The target is the coenzyme Q-binding protein COQ10 START domain-containing protein.

Target sequence: MECSVVVHALLPGADAQRTFDRLADFGAYPEFTDAVRTVAVTTLSPTQVESAWEVNFRKGILVWTERDDIDPVARRIDFAQTKGDFSVFTGSWLVVEEDDVVRVEFASRFDLGIASLASLIDPVACAALRDAVGDILRGLFGADIEIDAVEAAPVAV

Starting minibinder sequence: NNLKNKKLFEKLKQIYKNLIVIIQQLGIDVQVDGLKDYLDEIKEKLDVIEESKGKYDEFEEDLEEIKELFKKAIKIVKKEIKKELKKEEKELNN

All structures and effects described here are computed predictions, plausible but untested by experiment.

## Variant 1: I15F/Q24M/L85I/E88D

In the starting design, the first parent, binder E88 on helix 3 forms salt bridges with target R58 and K59. The other three residues only graze the target: I15 at I114, Q24 at K59, and L85 at L120 and V124.

The variant is expected to be a weaker binder. It has no reliable placement on the target, so its new contacts are unknown and no single swap can be blamed.

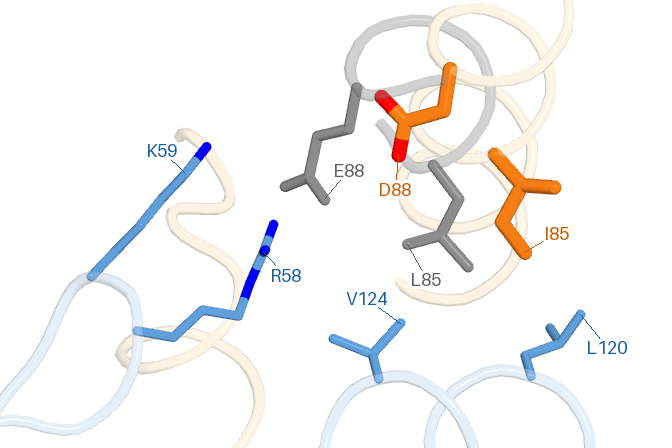
E88D and L85I near target R58, K59, L120 and V124, with old side chains in gray, new ones in orange and target residues in blue. Throughout, dashed lines are the polar contacts of just the one model drawn; the text goes by what most predictions agree on, which may be fewer bonds.

## Variant 2: E84Q/E88D

Both binder glutamates face a basic loop of the target, E84 pairing with K59 and E88 with R58 and K59.

Weaker binding is predicted, and the binder's position is again uncertain. Glutamine removes one charge and aspartate shortens the reach of the other, which may together loosen the hold on this loop.

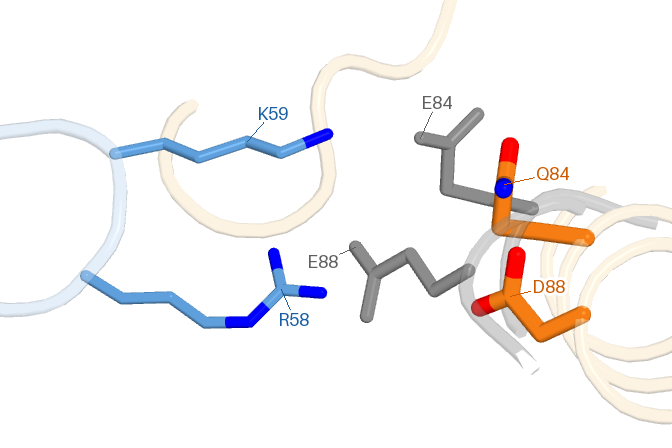
E88D and E84Q beside target R58 and K59.

## Variant 3: K82R/E84D

Both swaps conserve charge on helix 3, where binder K82 rests against target L120 and E84 pairs with target K59.

The result is expected to be a weaker binder. R82 still meets L120, but D84 makes no lasting contact, and binder E88 also loses K59. Aspartate is probably too short here, though binder I81 losing target L117 could contribute.

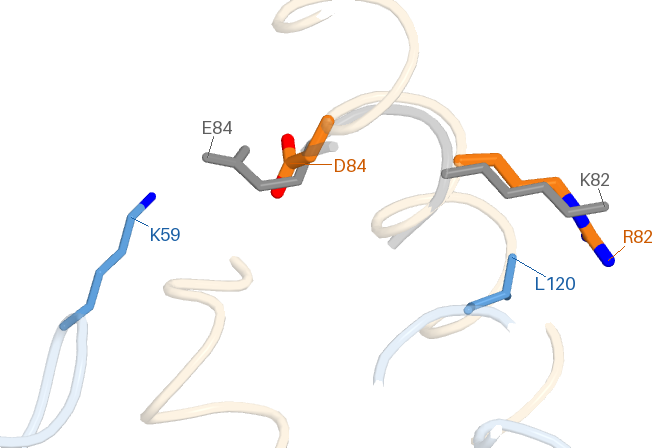
K82R and E84D with target K59 and L120.

## Variant 4: K17H/Q25E/L26D/K78V

On binder helix 1, K17 brushes target G84 and D85, and L26 contacts I121. Q25 lies against target F57 and L62 and has a backbone hydrogen bond to R58. On helix 3, K78 covers target L117 and L120.

A much weaker binder is expected, with no dependable bound arrangement. One plausible cause is the pair of new carboxylates facing hydrophobic side chains, where a charge gives up water and gains little in return.

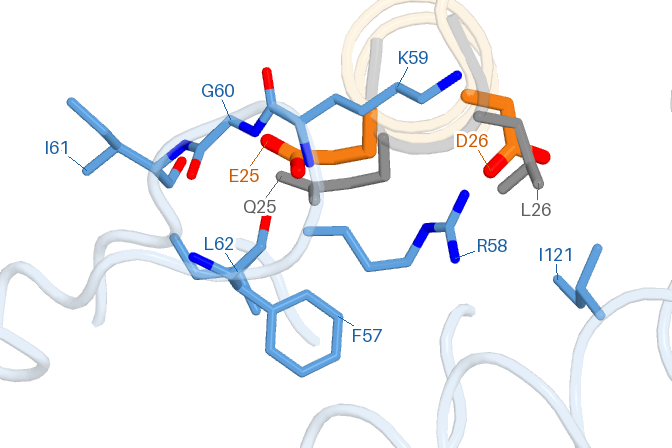
Q25E and L26D, with the variant laid onto the parent's pose, near target F57 through L62 and I121.

## Variant 5: L19R/L85V

Binder L19 sits against I114 in a target loop, while binder L85 lightly touches target L120 and V124.

Predicted binding falls sharply, and the complex cannot be modelled with confidence. A long, charged arginine may be hard to accommodate beside I114, although the shorter, less helix-friendly valine could also matter.

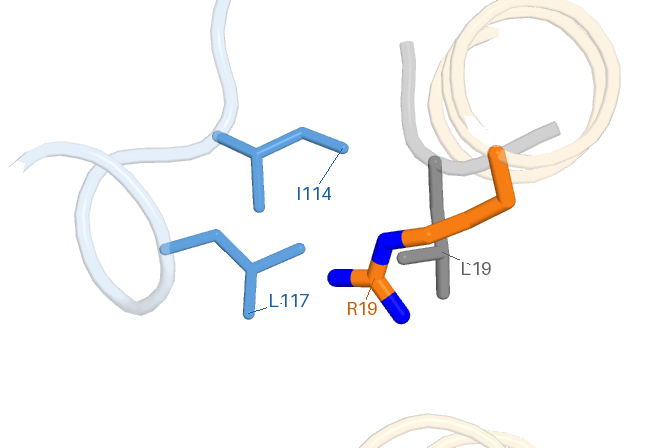
L19R near target I114 and L117.

## Variant 6: Y16H/G27N

Binder Y16 has no persistent contact with the target, and G27, in the loop after helix 1, only skims target K59.

This variant is expected to bind about as well as the parent, which is retained. H16 stays clear of the target and N27 remains marginal to K59, so both positions seem peripheral. Nearby, binder N18 gains a hydrogen bond to the backbone of target L112, while I22 loses contact with that residue.

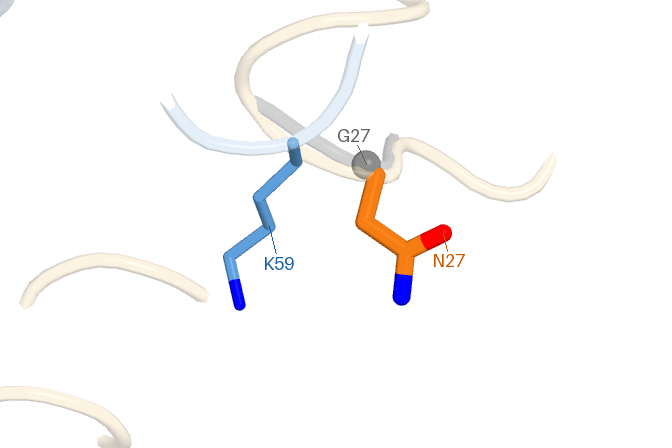
G27N next to target K59.

## Variant 7: Q24E/Q25A/K78Y/E88R

Binder Q24 grazes target K59, and Q25 engages F57, L62 and the R58 backbone hydrogen bond. Binder K78 covers target L117 and L120, and E88 pairs with R58 and K59.

Little change in binding is expected, and the parent stays. E24 is marginal, A25 keeps F57 and bonds backbone to backbone with K59, and Y78 covers the same leucines. R88 puts a positive charge near R58 and K59, and the E84 salt bridge disappears.

New hydrogen bonds from binder Q14 and N18 to the backbone of target F86 and L112, respectively, may compensate. The salt bridges therefore appear dispensable in at least one setting.

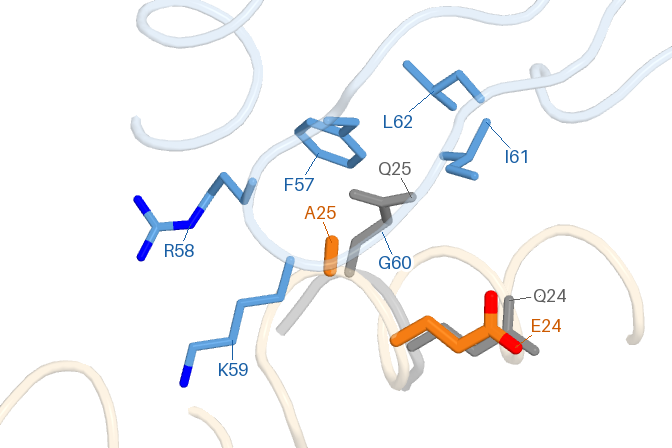
Q25A and Q24E along target F57 through L62.

## Variant 8: N18I/V77Y

Binder N18 nestles against the target loop of L112, G113 and I114. Binder V77 just reaches target L117.

The pair is expected to make a weaker binder. Y77 meets L117 more fully, but I18 lacks the G113 contact, and binder I22 loses L112, I114 and L117. The added bulk may prop I22 away from the surface, so greater hydrophobicity need not mean a better fit.

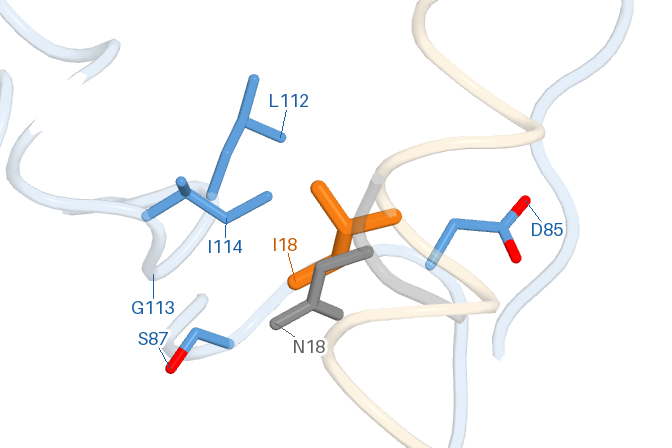
N18I among target D85, S87, L112, G113 and I114.

## Variant 9: I74R/E88Q

Binder I74 lies against L117 on a target helix, and E88 bridges to target R58 and K59.

The prediction is for a far weaker binder with no well-defined position. Since variant 7 tolerates even a charge reversal at 88, suspicion falls mainly on arginine replacing a hydrophobic contact at 74.

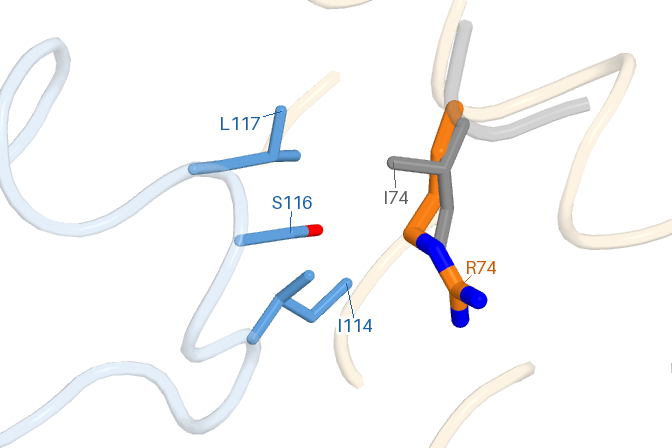
I74R near target I114, S116 and L117.

## Variant 10: N18D/Q25E

Two binder amides become acids of similar shape. N18 contacts target L112, G113 and I114, while Q25 meets F57 and L62 and hydrogen-bonds with R58.

Binding is expected to weaken greatly, and no trustworthy complex emerges. Charge is the likely problem, because both positions face nonpolar groups in the neighborhood of acidic target D85. Q25E also appears in variant 4, but is never tested alone.

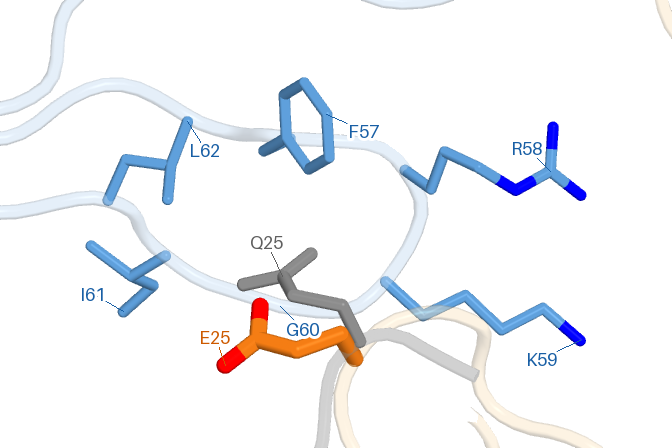
Q25E beside target F57 through L62.

## Variant 11: L26F/D57E

Binder L26, at the end of helix 1, contacts target I121. Binder D57, on helix 3, lies away from the interface.

This variant is expected to be a much stronger binder and becomes the parent. F26 keeps I121 and extends to target V124 and R58, while E57 makes no regular contact. The larger ring probably accounts for the gain by spanning the target's hydrophobic helix and basic loop.

Elsewhere, binder N18 gains a hydrogen bond to the backbone of target G113, and L85 settles against L120 as K78 leaves it.

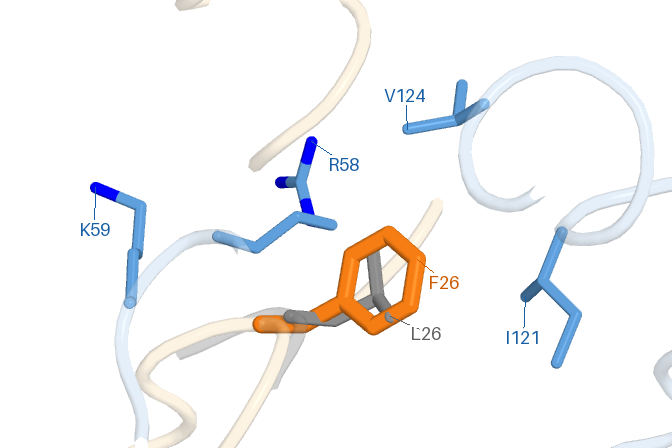
L26F among target R58, K59, I121 and V124.

## Variant 12: L19E/F26L

In the new parent, binder L19 rests against target I114, and F26 contacts R58, I121 and V124.

These swaps are expected to give a much weaker binder. L26 retains R58 but reaches neither I121 nor V124, supporting the inferred value of the ring. E19 still touches I114, and a charge against that nonpolar side chain may add to the loss.

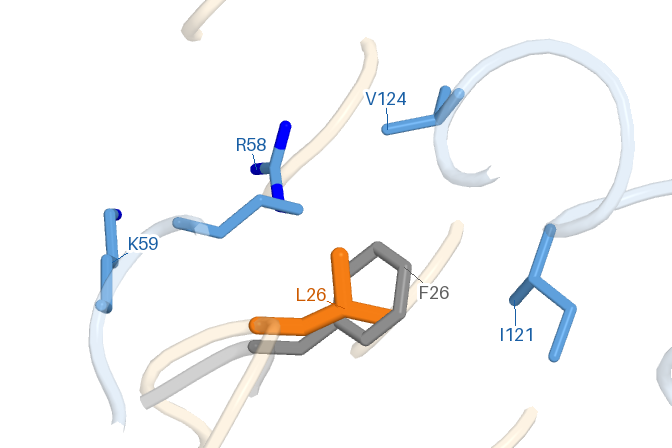
F26L with target R58, K59, I121 and V124.

## Variant 13: F26Y/E88W

Binder F26 lies between target R58, I121 and V124. In this parent, binder E88 pairs only with R58.

Far weaker binding is predicted, with the binder's placement unresolved. Tyrosine may force a hydroxyl into a snug, largely nonpolar site, or tryptophan may crowd the basic loop. The two effects cannot be separated.

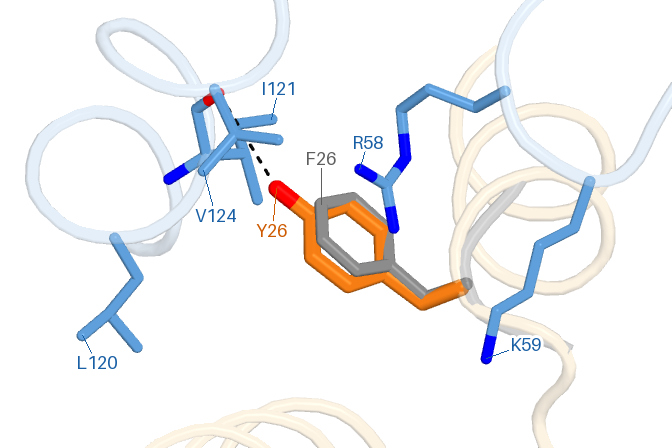
F26Y near target R58, K59, L120, I121 and V124.

## Variant 14: L19A/E88L

The swaps replace binder L19, which contacts target I114, and binder E88, the partner of target R58.

A weaker binder is expected. A19 hardly reaches I114, L88 finds no stable partner, and binder F26 loses R58. New contacts from binder I74 to I114 and K78 to L120 apparently do not make up the difference.

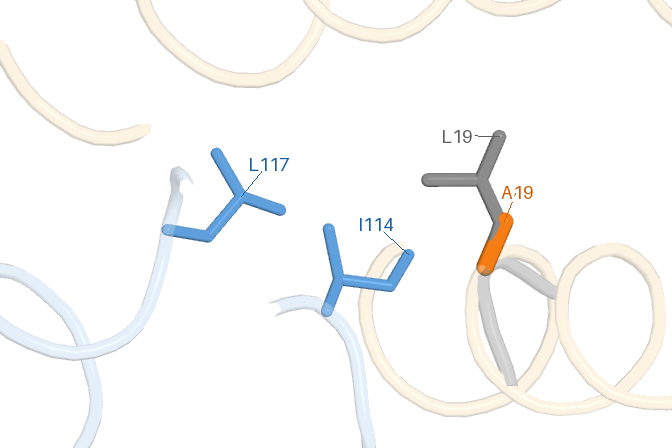
L19A beside target I114 and L117.

## Variant 15: N18F/Q25K

Binder N18 lies along target L112, G113 and I114, hydrogen-bonding to the G113 backbone. Binder Q25 contacts target F57 and L62 and has its backbone bond to R58.

The variant is expected to be a far weaker binder. Yet F18 adds contacts with target F86 and S87, and K25 gains a salt bridge with D85 and backbone hydrogen bonds with K59 and I61.

The contacts do not readily explain the size of the drop. The G113 hydrogen bond is gone, however, and binder I22 and I81 lose L112 and L117, respectively. As in variant 8, bulk at 18 may disturb neighboring packing.

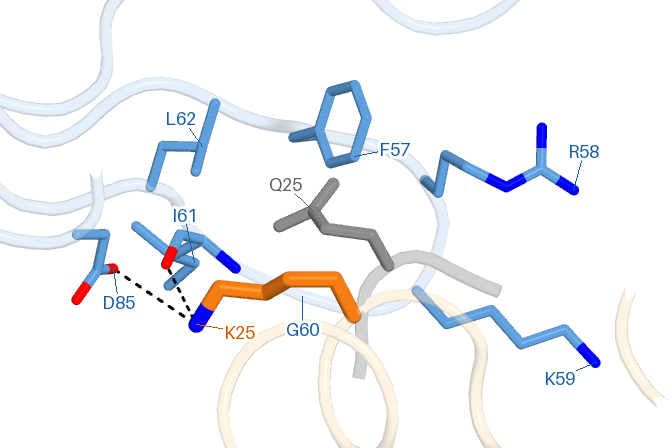
Q25K near target F57 through L62 and D85.

## Variant 16: N1S/I15K/K17I/K78E

In the parent, binder N1 and K17 have no consistent target contact. I15 grazes target I114, and K78 lies against L117.

This combination is expected to be a stronger binder and is carried forward. S1 stays off the target, K15 rests against I114, I17 brushes G84 and D85, and E78 covers both L117 and L120. Lysine and glutamate can pack through their carbon stems while leaving their charges in water.

Binder Q14 gains hydrogen bonds to the backbone of target G84 and F86, and N18 switches its bond from G113 to the D85 backbone. These may outweigh the lost contacts of binder L19 with I114 and Q25 with L62, though no single swap can be credited.

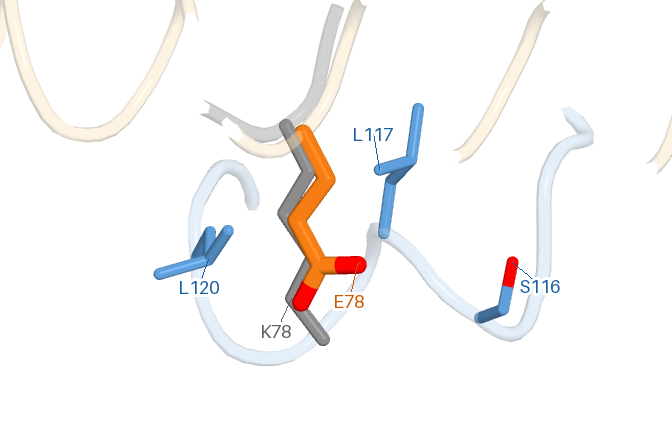
K78E beside target S116, L117 and L120.

## The final design

Variant 16 is the best overall, carrying N1S/I15K/K17I/L26F/D57E/K78E. Its interface is modelled with confidence, and it is expected to be a much stronger binder than the starting design.

Final sequence: SNLKNKKLFEKLKQKYINLIVIIQQFGIDVQVDGLKDYLDEIKEKLDVIEESKGKYEEFEEDLEEIKELFKKAIKIVEKEIKKELKKEEKELNN

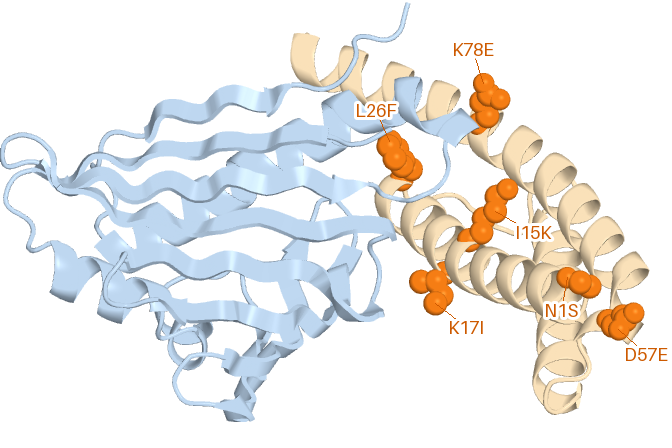
The final complex, with the target in pale blue, the binder in pale orange and side chains that differ from the start as orange spheres.

## What the target wants

The predictions favor close hydrophobic packing over target L112, I114, L117, L120, I121 and V124. Binder I22, F26, I74 and I81 supply its core, with phenylalanine the preferred residue tried at 26. Long side chains at binder 15, 78 and 82 line the edge, and position 78 accepts either charge or an aromatic ring.

Around this core, the predictions favor neutral amides at binder 14, 18, 24 and 25, which hydrogen-bond to exposed target backbone at G84 through F86 and F57 through I61. Glutamates at binder 84 and 88 suit target R58 and K59, although these salt bridges can be traded away.

The predictions disfavor variants with bulky hydrophobes at binder 18, acids at 18, 25 or 26, arginine at 74, shortened acids at 84 or 88, or replacements for L19. Each swap is tested in company, so these cautions remain inferences. Above all, they warn against new contacts that come at the expense of the packing around binder I22.